The target, a DUF192 domain-containing protein from Cyanophyceae: MLVFLEQRWLQRLAIAVIPLSILGLSCRGQAESDRAQYLPIGAEVKIGGQRLELEVAATPAQQARGLMFRPRLADNRGMIFPFSQARPVSFWMFNTPEPLDMIFLYQGEVRAIVREVPPCLAMPCPSYGPALVPIDAVIELRAGRSQELGLNRGDRLNVQFLQPVGQTVPTSQEP

The starting design, a 64-residue minibinder: MDKSDKYRLVFVVEGDETYYAIFKAKGDYPQSRMILSDNGEYDLIYSGLTEEEAQKKMEELLKQ

In silico complex, binder last:
């Protein structure tokens, strides 16, 4: 009977519930976001019934930068990296602060997906990809998006380019 | 730049198989961050590695 007295003084521990309604949003990465590349939408693809808008990294300089320093992509956005000649490729996440899904294509077929690839903040950084098979385009989406869309290896994608490959869409047209 | 730029650890996805591979740069190709694996620029030096094997190999190579 006296053994239960210890539980009663534990109940006198005042649980100070501090309602902290302050959204402590530290200003994130304005200087880092200034280093980011933003390219015009130049392609579209439908995956799992969803229309996605793709920035096109067409030039070697645009491809080298890719999504470096970019904040999280919206659910309907991504970047496509078309290659004029199919070749084995791998991609890194150096200076890429948000995790990504990497989708490797050959002639519209999904040859590999690497899902939820983590950021890499310091060298050495690993690369990811099918490495030994020809790839003619890569699509990058926010991490988890390819799974949400039900995308799998072997699926066929029809990427519709709005401008010729190798040109940057200069601006959005009419809303 | 240190020697970490000469060795490239790759997580390979091939069909239903995954493994680690290590490539060595044949020269000073340091600058692109979204790198295409061009056949003329890198030599495959280890393949079919587990994650643990790859980590050990990379540690050894970077100590050279």
């Amino acid at each position: 009977m006296l053994v239960f007295l210890e539980q009663r003084w534990l109940q006198r521990l005042a649980i100070a519930v501090i309602p902290l309604s302050i959204l402590g949003l530290s200003c994130r990465g304005q200087a880092e976001s200034d280093r980011a590349q933003y390219l015009p939408i130049g392609a579209e693809v439908k995956i799992g019934g969803q229309r996605l808008e793709l920035e096109v990294a067409a030039t070697p300089a645009q491809q080298a930068r890719g999504l470096m320093f970019r904040p999280r992509l919206a659910d309907n956005r991504g970047m496509i990296f078309p290659f004029s000649q199919a070749r084995p490729v791998s991609f890194w996440m150096f200076n890429t602060p948000e995790p990504l899904d990497m989708i490797f294509l050959y002639q519209g077929e999904v040859r590999a997906i690497v899902r939820e690839v983590p950021p890499c903040l310091a060298m050495p950084c690993p690369s990811y990809g099918p490495a030994l098979v020809p790839i003619d385009a890569v699509i990058e989406l926010r991490a988890g998006r390819s799974q949400e869309l039900g995308l799998n290896r072997g699926d066929r994608l029809n990427v519709q380019f709005l401008q010729p490959v190798g040109q940057t869409v200069p601006t959005s047209q009419e809303p | 730049m240190d020697k970490s730029d000469k060795y490239r650890l790759v997580f390979v996805v091939e069909g239903d198989e995954t493994y680690y591979a290590i490539f060595k740069a044949k020269g000073d190709y340091p600058q692109s961050r979204m790198i295409l694996s061009d056949n003329g620029e890198y030599d495959l030096i280890y393949s079919g590695l587990t994650e643990e094997e790859a980590q050990k190999k990379m540690e050894e190579l970077l100590k050279q």

The site offered two target strands, Ser127 to Gly129 and Val89 to Phe91, with Trp92 beside the latter. The binder's first strand paired with Ser127 and Gly129 through backbone hydrogen bonds, while its third strand and the preceding loop lay against Val89 and Phe91.

All structures and binding changes here were computed rather than measured, reflecting how a predictive model judged each interface. Each step edited the reference, meaning the best binder so far.

## Step 1: Position 4

Ser4, a loop residue grazing target Met123 and Pro124, was changed to Glu. The predicted effect was neutral, so the reference stayed. Glu4 rested against Met123 without evident benefit.

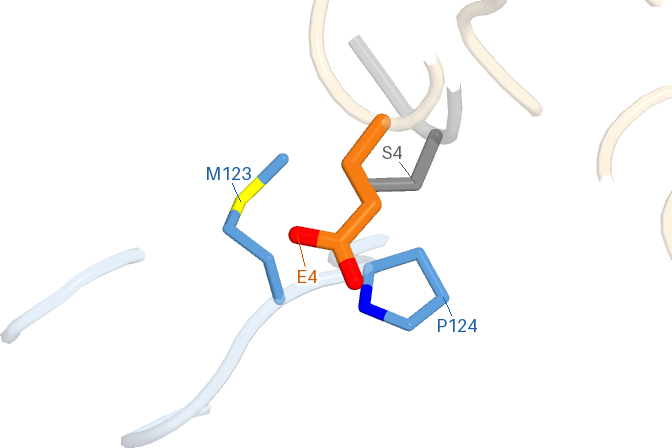
Ser4 to Glu near target Met123 and Pro124, with the old side chain gray, the new one orange and target residues blue. Only one of the repeated predictions is pictured each time, with dashes for its possible hydrogen bonds; the text follows the consensus of the predictions, so the two can differ.

## Step 2: Position 11

Phe11 to Asp replaced a first-strand residue that lay against target Tyr128 and paired with Ser127 and Gly129. The predicted effect was strongly negative, and the binder could not be placed reliably. A short, charged side chain probably suited the aromatic surface poorly.

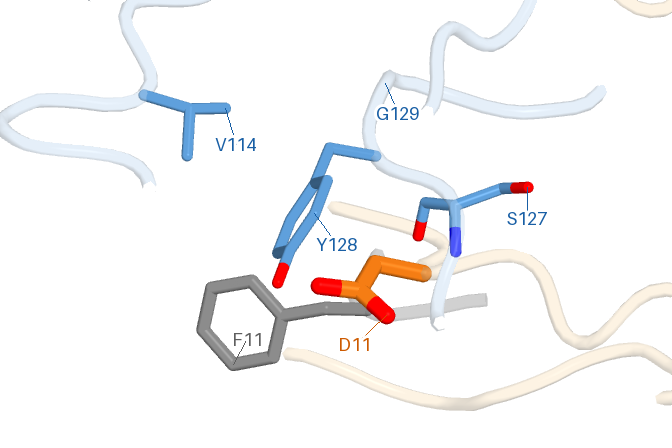
Phe11 to Asp beside target Val114, Ser127, Tyr128 and Gly129.

## Step 3: Positions 8, 13 and 36

Arg8, Val13 and Leu36 were each changed to Lys. On the target, Arg8 had touched Trp92 and Ser127, Val13 had met Ala112, Val114 and Gly129, and Leu36 had covered Arg87 and Val89. The predicted effect was negative, with no dependable pose. Putting charge into two hydrophobic contacts may have contributed.

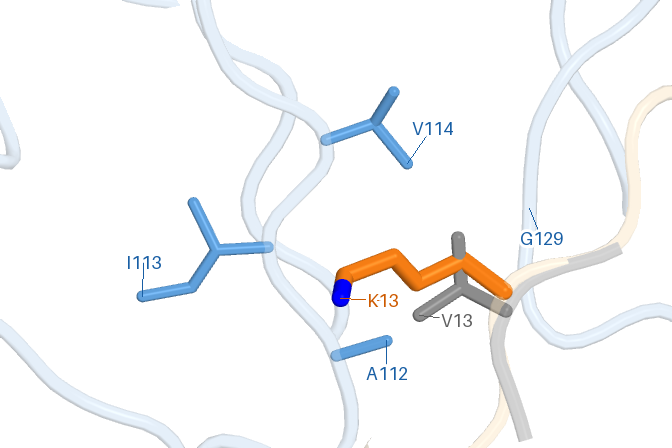
Val13 to Lys near target Ala112, Val114 and Gly129.

## Step 4: Positions 8, 12 and 35

Arg8 to Trp came with Val12 to Tyr and Ile35 to Trp. Arg8 had leaned on target Trp92 and Val12 on Ala131, while Ile35 skimmed Ser90 and Trp92. Together they had a strongly negative predicted effect. The pose became uncertain, perhaps because three bulky rings were hard to accommodate.

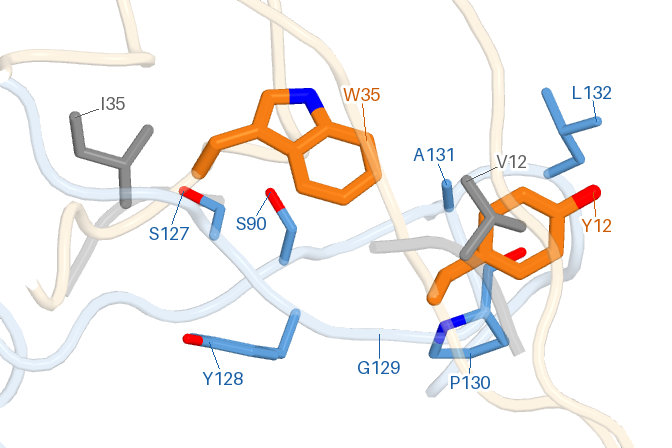
Val12 to Tyr and Ile35 to Trp, overlaid on the reference pose near target Ser90 and Ala131.

## Step 5: Positions 34, 36 and 39

Met34 to Ser, Leu36 to Met and Asn39 to Met altered the third strand and its flanking loops. Met34 had touched target Phe91, Leu36 had met Arg87 and Val89, and Asn39 had no steady partner. The predicted effect was strongly positive, and this variant became the reference.

In a shifted pose, Ser34 touched target Ala64 and made a backbone hydrogen bond to Trp92. Met36 nestled against target Phe83, Val89 and Phe91. Met39 paired with the backbone of target Pro88 and also covered Val89, Ser90 and Ala131. Flexible, nonpolar methionines plausibly fitted this surface well, though no edit could be credited alone.

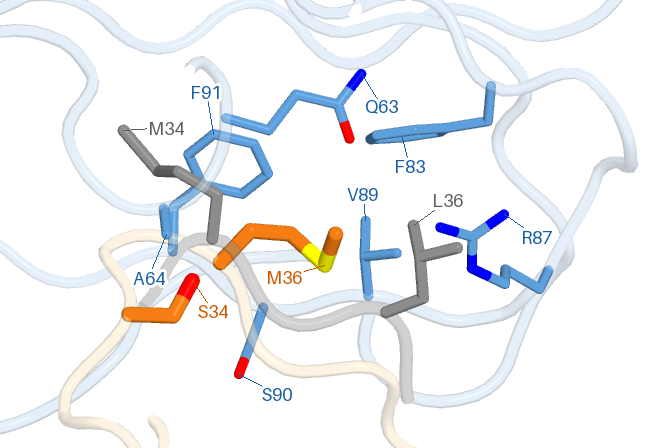
Leu36 to Met and Met34 to Ser near target Ala64, Phe83, Val89 and Phe91, with the earlier binder overlaid on the variant's pose.

## Step 6: Position 37

Ser37, whose backbone paired with target Ser90, was changed to Thr. The predicted effect was negligible, and the edit was dropped. Thr37 kept the pairing, as expected of a bond that uses no side-chain atoms.

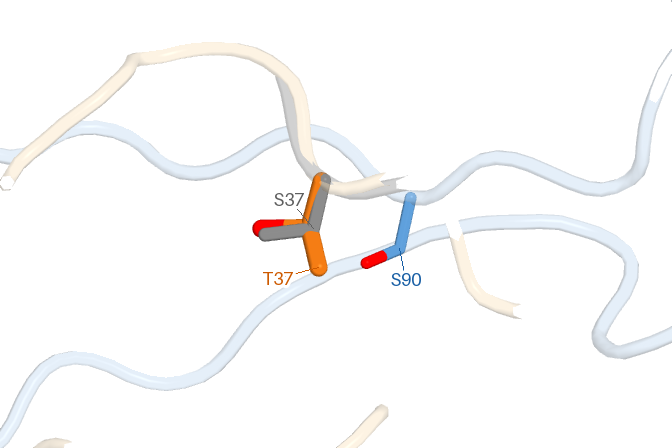
Ser37 to Thr opposite target Ser90.

## Step 7: Positions 13, 37 and 39

Val13 to Ala, Ser37 to Gln and Met39 to Glu changed residues facing target Val114, Ser90 and Val89, respectively. A large negative effect was predicted, without a trustworthy pose. Trimming one nonpolar contact and charging another probably cost packing.

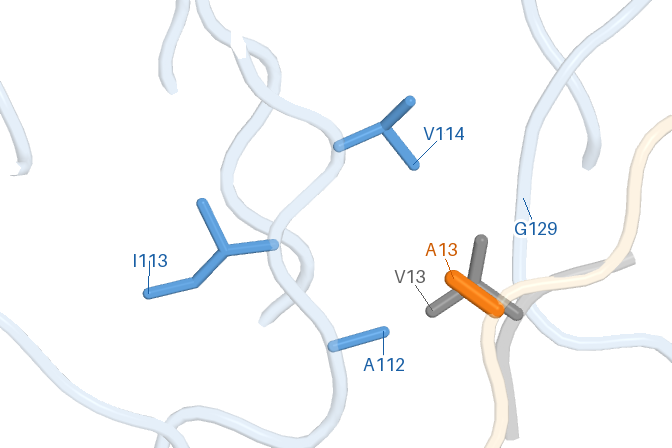
Val13 to Ala beside target Ala112, Val114 and Gly129.

## Step 8: Positions 8, 12 and 15

The edits were Arg8 to Trp, Val12 to Thr and Gly15 to Glu. Arg8 had rested on target Trp92, while Val12 only brushed Gly129 and Ala131, and Gly15 grazed Arg153. The predicted effect was strongly negative. No reliable pose emerged, leaving the cause unresolved.

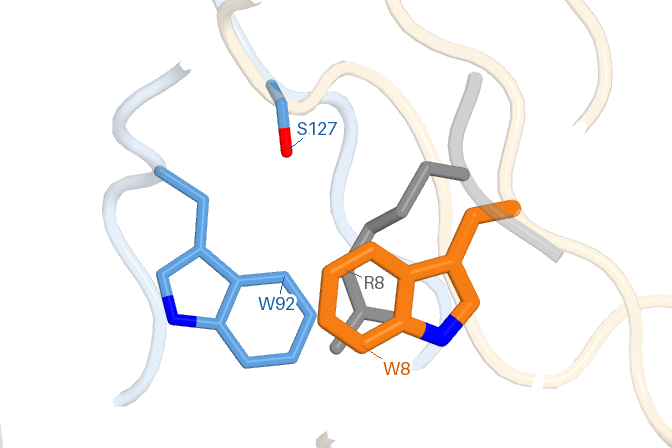
Arg8 to Trp, overlaid on the reference pose near target Trp92 and Ser127.

## Step 9: Position 8

Arg8 to Ala, made alone, cut back the side chain lying on target Trp92. This had a large negative predicted effect and left the binder's placement uncertain. Arginine can lay its long chain and positive charge against an aromatic ring, which probably mattered here.

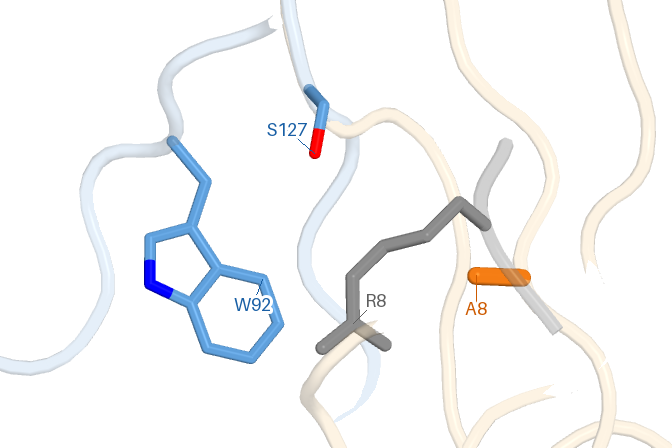
Arg8 to Ala, overlaid on the reference pose beside target Trp92 and Ser127.

## Step 10: Positions 5, 12 and 16

Asp5 to Met and Val12 to Glu changed residues lightly touching target Met123 and Ala131, respectively, while Asp16 to Tyr replaced the salt-bridge partner of target Arg153. The predicted effect was strongly negative.

The pose moved, with Met5 reaching target Trp92 and Glu12 hydrogen bonding to the Ala131 backbone. However, Tyr16 found no partner, and binder Val13 lost target Ala112 and Gly129. These losses apparently outweighed the gains.

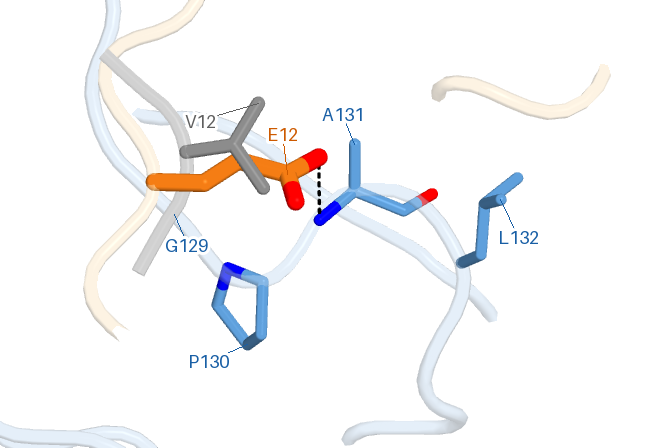
Val12 to Glu beside target Gly129 through Leu132.

## Step 11: Positions 4, 12 and 38

Ser4 to Glu was combined with Val12 to Phe and Asp38 to Thr. Ser4 and Val12 had made only glancing contacts, whereas Asp38 formed a salt bridge with target Arg87. The prediction was strongly negative, with no settled pose. The removed charge or the added bulk could have been responsible.

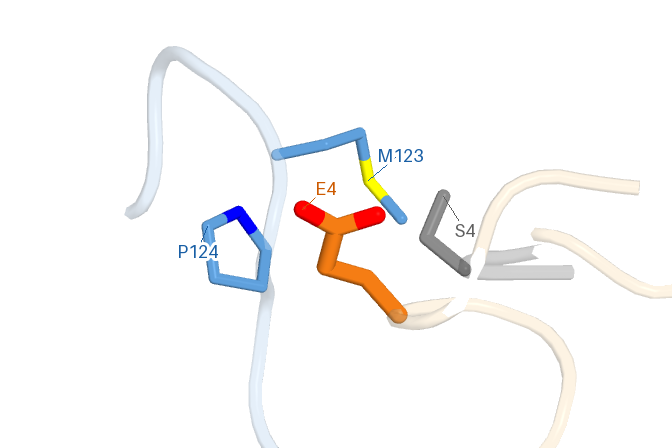
Ser4 to Glu near target Met123 and Pro124.

## Step 12: Positions 35, 38 and 39

Ile35 to Val, Asp38 to Glu and Met39 to Asn came together. Ile35 had sat among target Met68, Phe81, Phe91 and Trp92, bonding to the backbones of Ala64 and Trp92. Asp38 had engaged target Arg87, and Met39 had covered Pro88 through Ser90.

Their predicted effect was strongly negative. In an altered pose, Val35 made only a backbone bond with target Ser90, and Glu38 and Asn39 had no steady contacts. Weaker nonpolar anchoring probably let the strand slip.

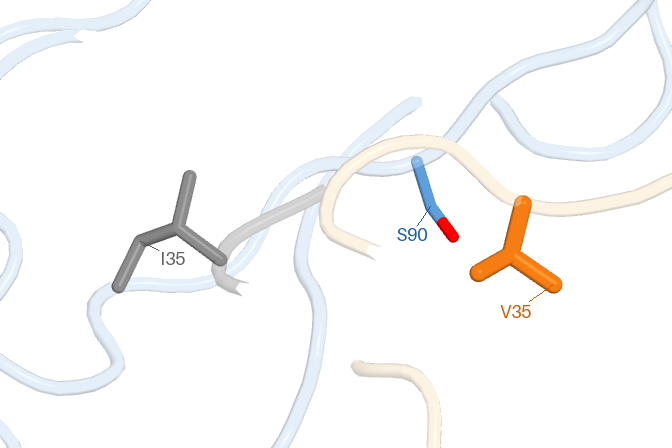
Ile35 to Val near target Ser90, with the earlier binder overlaid on the variant's pose.

## Step 13: Position 4

Ser4, still just brushing target Met123 and Pro124, was again changed to Glu alone. The predicted effect was positive, and Glu4 joined the reference. It lay against Met123, and the pose shifted. That contact had also formed in step 1 without benefit, so it did not explain the gain by itself; the edit's value may have depended on the changes from step 5.

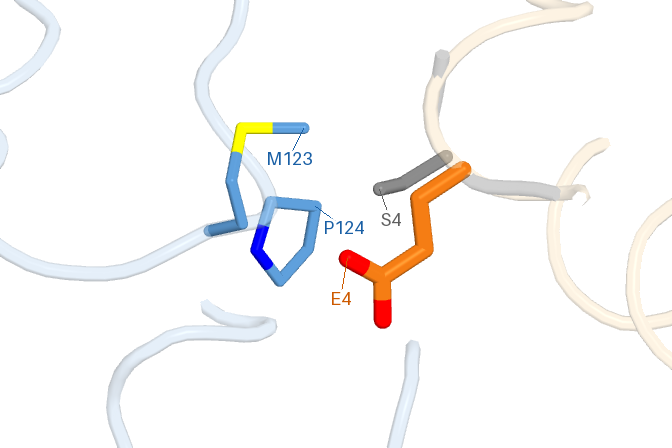
Ser4 to Glu alongside target Met123 and Pro124.

## Step 14: Positions 35, 37 and 39

Ile35 to Val, Ser37 to Asp and Met39 to Asn changed three residues running along target Pro88 to Trp92. The predicted effect was strongly negative, and no pose was convincing. Two edits were shared with step 12, again suggesting a need for Ile35, Met39 or both.

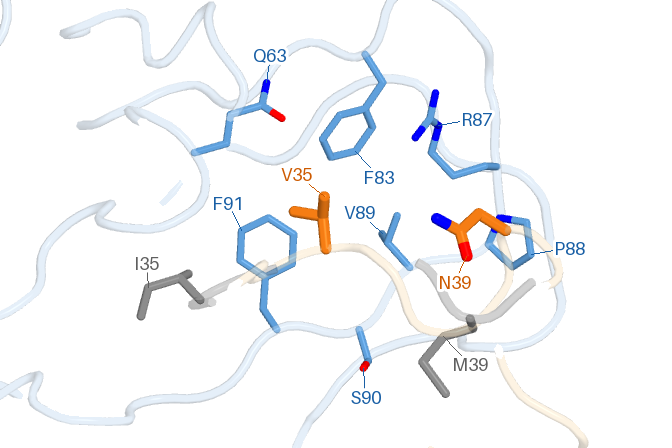
Ile35 to Val and Met39 to Asn, overlaid on the reference pose near target Pro88 through Phe91.

## Step 15: Positions 11, 33 and 37

Phe11 to Thr accompanied Arg33 to Phe and Ser37 to His. On the target, Phe11 had covered Tyr128, Arg33 had spanned Trp92, Phe94 and Met123, and Ser37 had paired with Ser90. A large negative effect was predicted.

Thr11 and His37 kept their positions' contacts, and His37 added target Trp92, but Phe33 reached only Phe94. Binder Val13 also lost target Ala112, and Gly15 its hydrogen bond to Arg153. Any of these losses may have contributed.

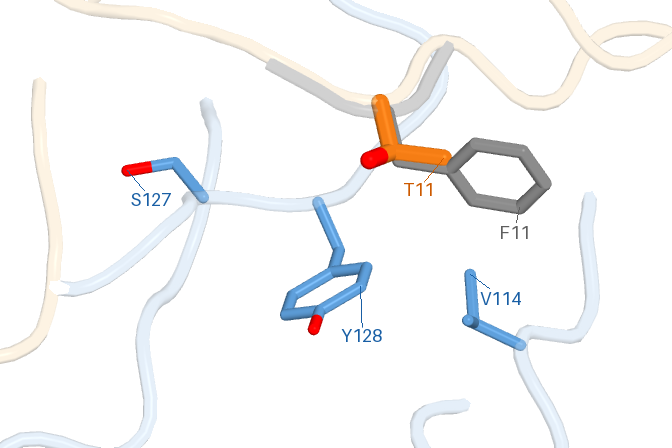
Phe11 to Thr near target Val114, Ser127 and Tyr128.

## Step 16: Positions 4, 9 and 54

The edits were Glu4 to Arg, Leu9 to Gln and Ala54 to Val. Glu4 had touched target Met123, Leu9 had paired with Ser127, and Ala54, in the helix, had no steady contact. The predicted effect was neutral, leaving the reference unchanged. Both contacts survived, and Gln9 added target Pro126. Tolerance of the reversal suggested that charge mattered little at position 4.

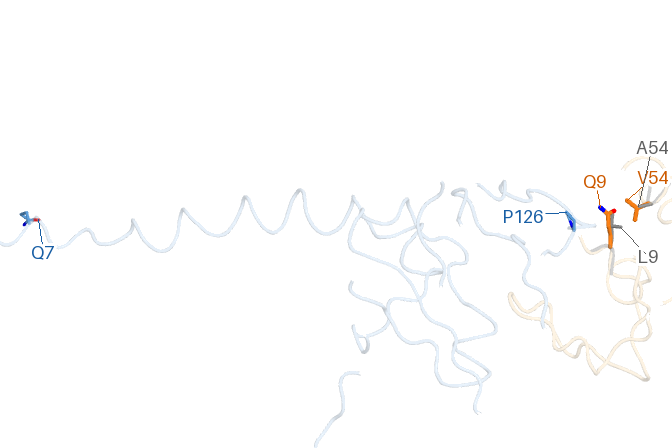
Leu9 to Gln and Ala54 to Val, with target Gln7 and Pro126.

## Step 17: Position 33

Arg33 to Ile replaced the loop residue spanning target Trp92, Phe94 and Met123. On its own, it had a strongly negative predicted effect. Ile33 retained only Phe94, and binder Glu4 lost Met123. Like Phe in step 15, Ile probably lacked arginine's combination of reach and attraction to aromatic rings.

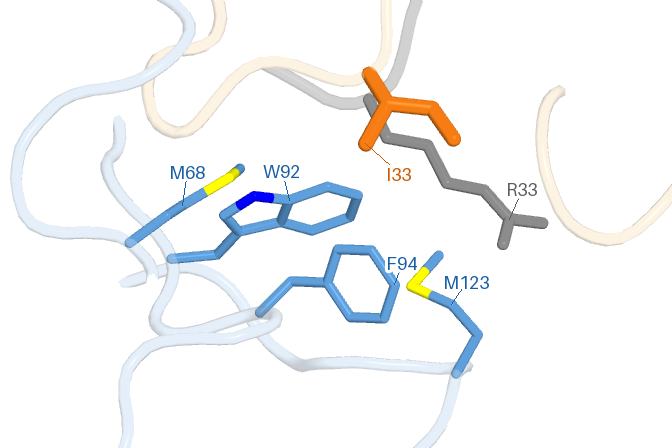
Arg33 to Ile among target Met68, Trp92, Phe94 and Met123.

## Step 18: Positions 8, 15 and 57

Arg8 to Asp came with Gly15 to Tyr and Lys57 to Phe. Arg8 had touched target Trp92, the Gly15 backbone had bonded to Arg153, and helical Lys57 had no steady partner. The predicted effect was strongly negative, with the pose unresolved. Given step 9, losing Arg8 may have been enough.

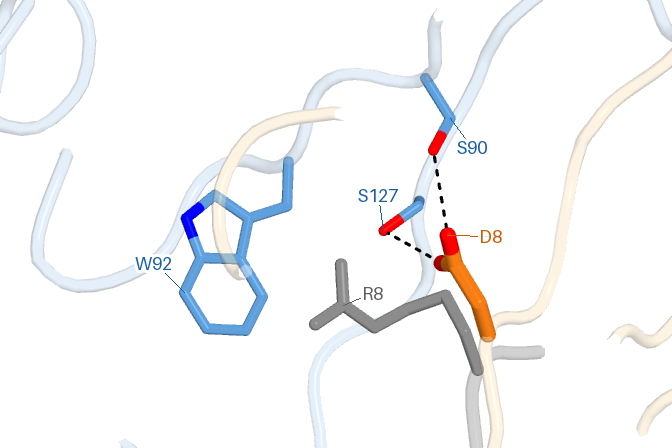
Arg8 to Asp near target Ser90, Trp92 and Ser127.

## Step 19: Positions 4, 39 and 51

Glu4 to Phe, Met39 to Asn and Glu51 to Tyr were combined. Glu4 had met target Met123, Met39 had covered Pro88 through Ser90 and Ala131, and helical Glu51 had no lasting contact. The prediction was strongly negative. As the pose moved, Phe4 touched target Met123 and Pro124, but Asn39 and Tyr51 held nothing. Losing Met39 was the likeliest cause, although it was never tested alone.

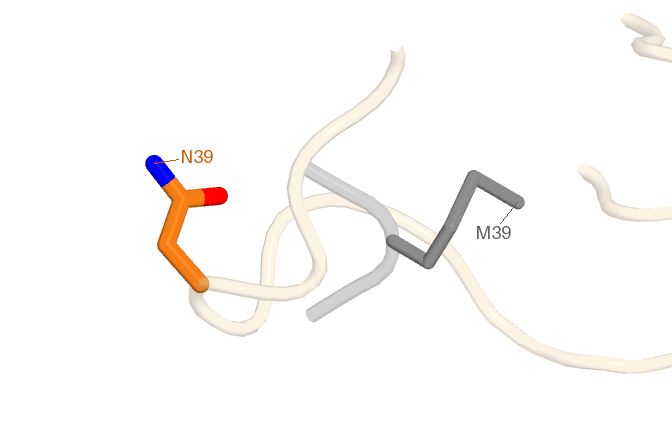
Met39 to Asn, with the earlier binder overlaid on the variant's pose and no target residue near enough to draw.

## What the predictions favored

The best design came from step 13: MDKEDKYRLVFVVEGDETYYAIFKAKGDYPQSRSIMSDMGEYDLIYSGLTEEEAQKKMEELLKQ

It carried Ser4 to Glu, Met34 to Ser, Leu36 to Met and Asn39 to Met. Its interface was confidently modelled, and the predicted effect relative to the start was strongly positive.

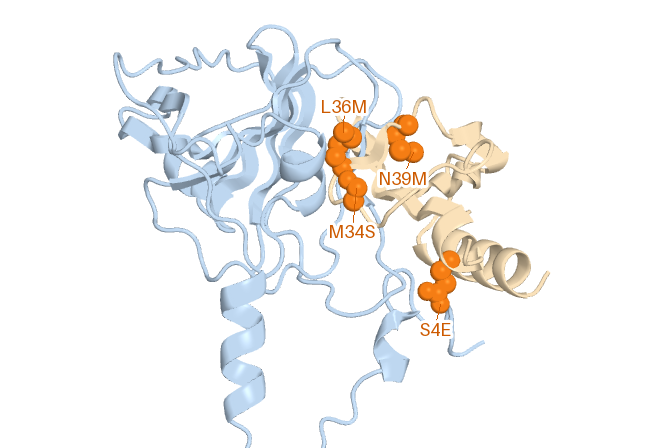
The final complex, with the target pale blue, the binder pale orange and side chains differing from the start as orange spheres.

The predictions favored backbone pairing along both target strands, supported by nonpolar side chains. Binder Phe11 covered target Tyr128, and Val13 met Ala112 and Val114. Binder Ile35, Met36 and Met39 covered the surface around target Phe81, Phe83, Val89 and Phe91, with a small Ser34 alongside. Among these, only Phe11 was tested singly.

They also favored binder Arg8 and Arg33 against target Trp92, each supported by a single edit, and a longer side chain at position 4 reaching target Met123. Binder Asp16 and Asp38 complemented target Arg153 and Arg87, though that evidence came from combined edits. The changes to avoid were replacing either arginine, putting charge into the nonpolar contacts, and shortening the side chains at positions 35 and 39.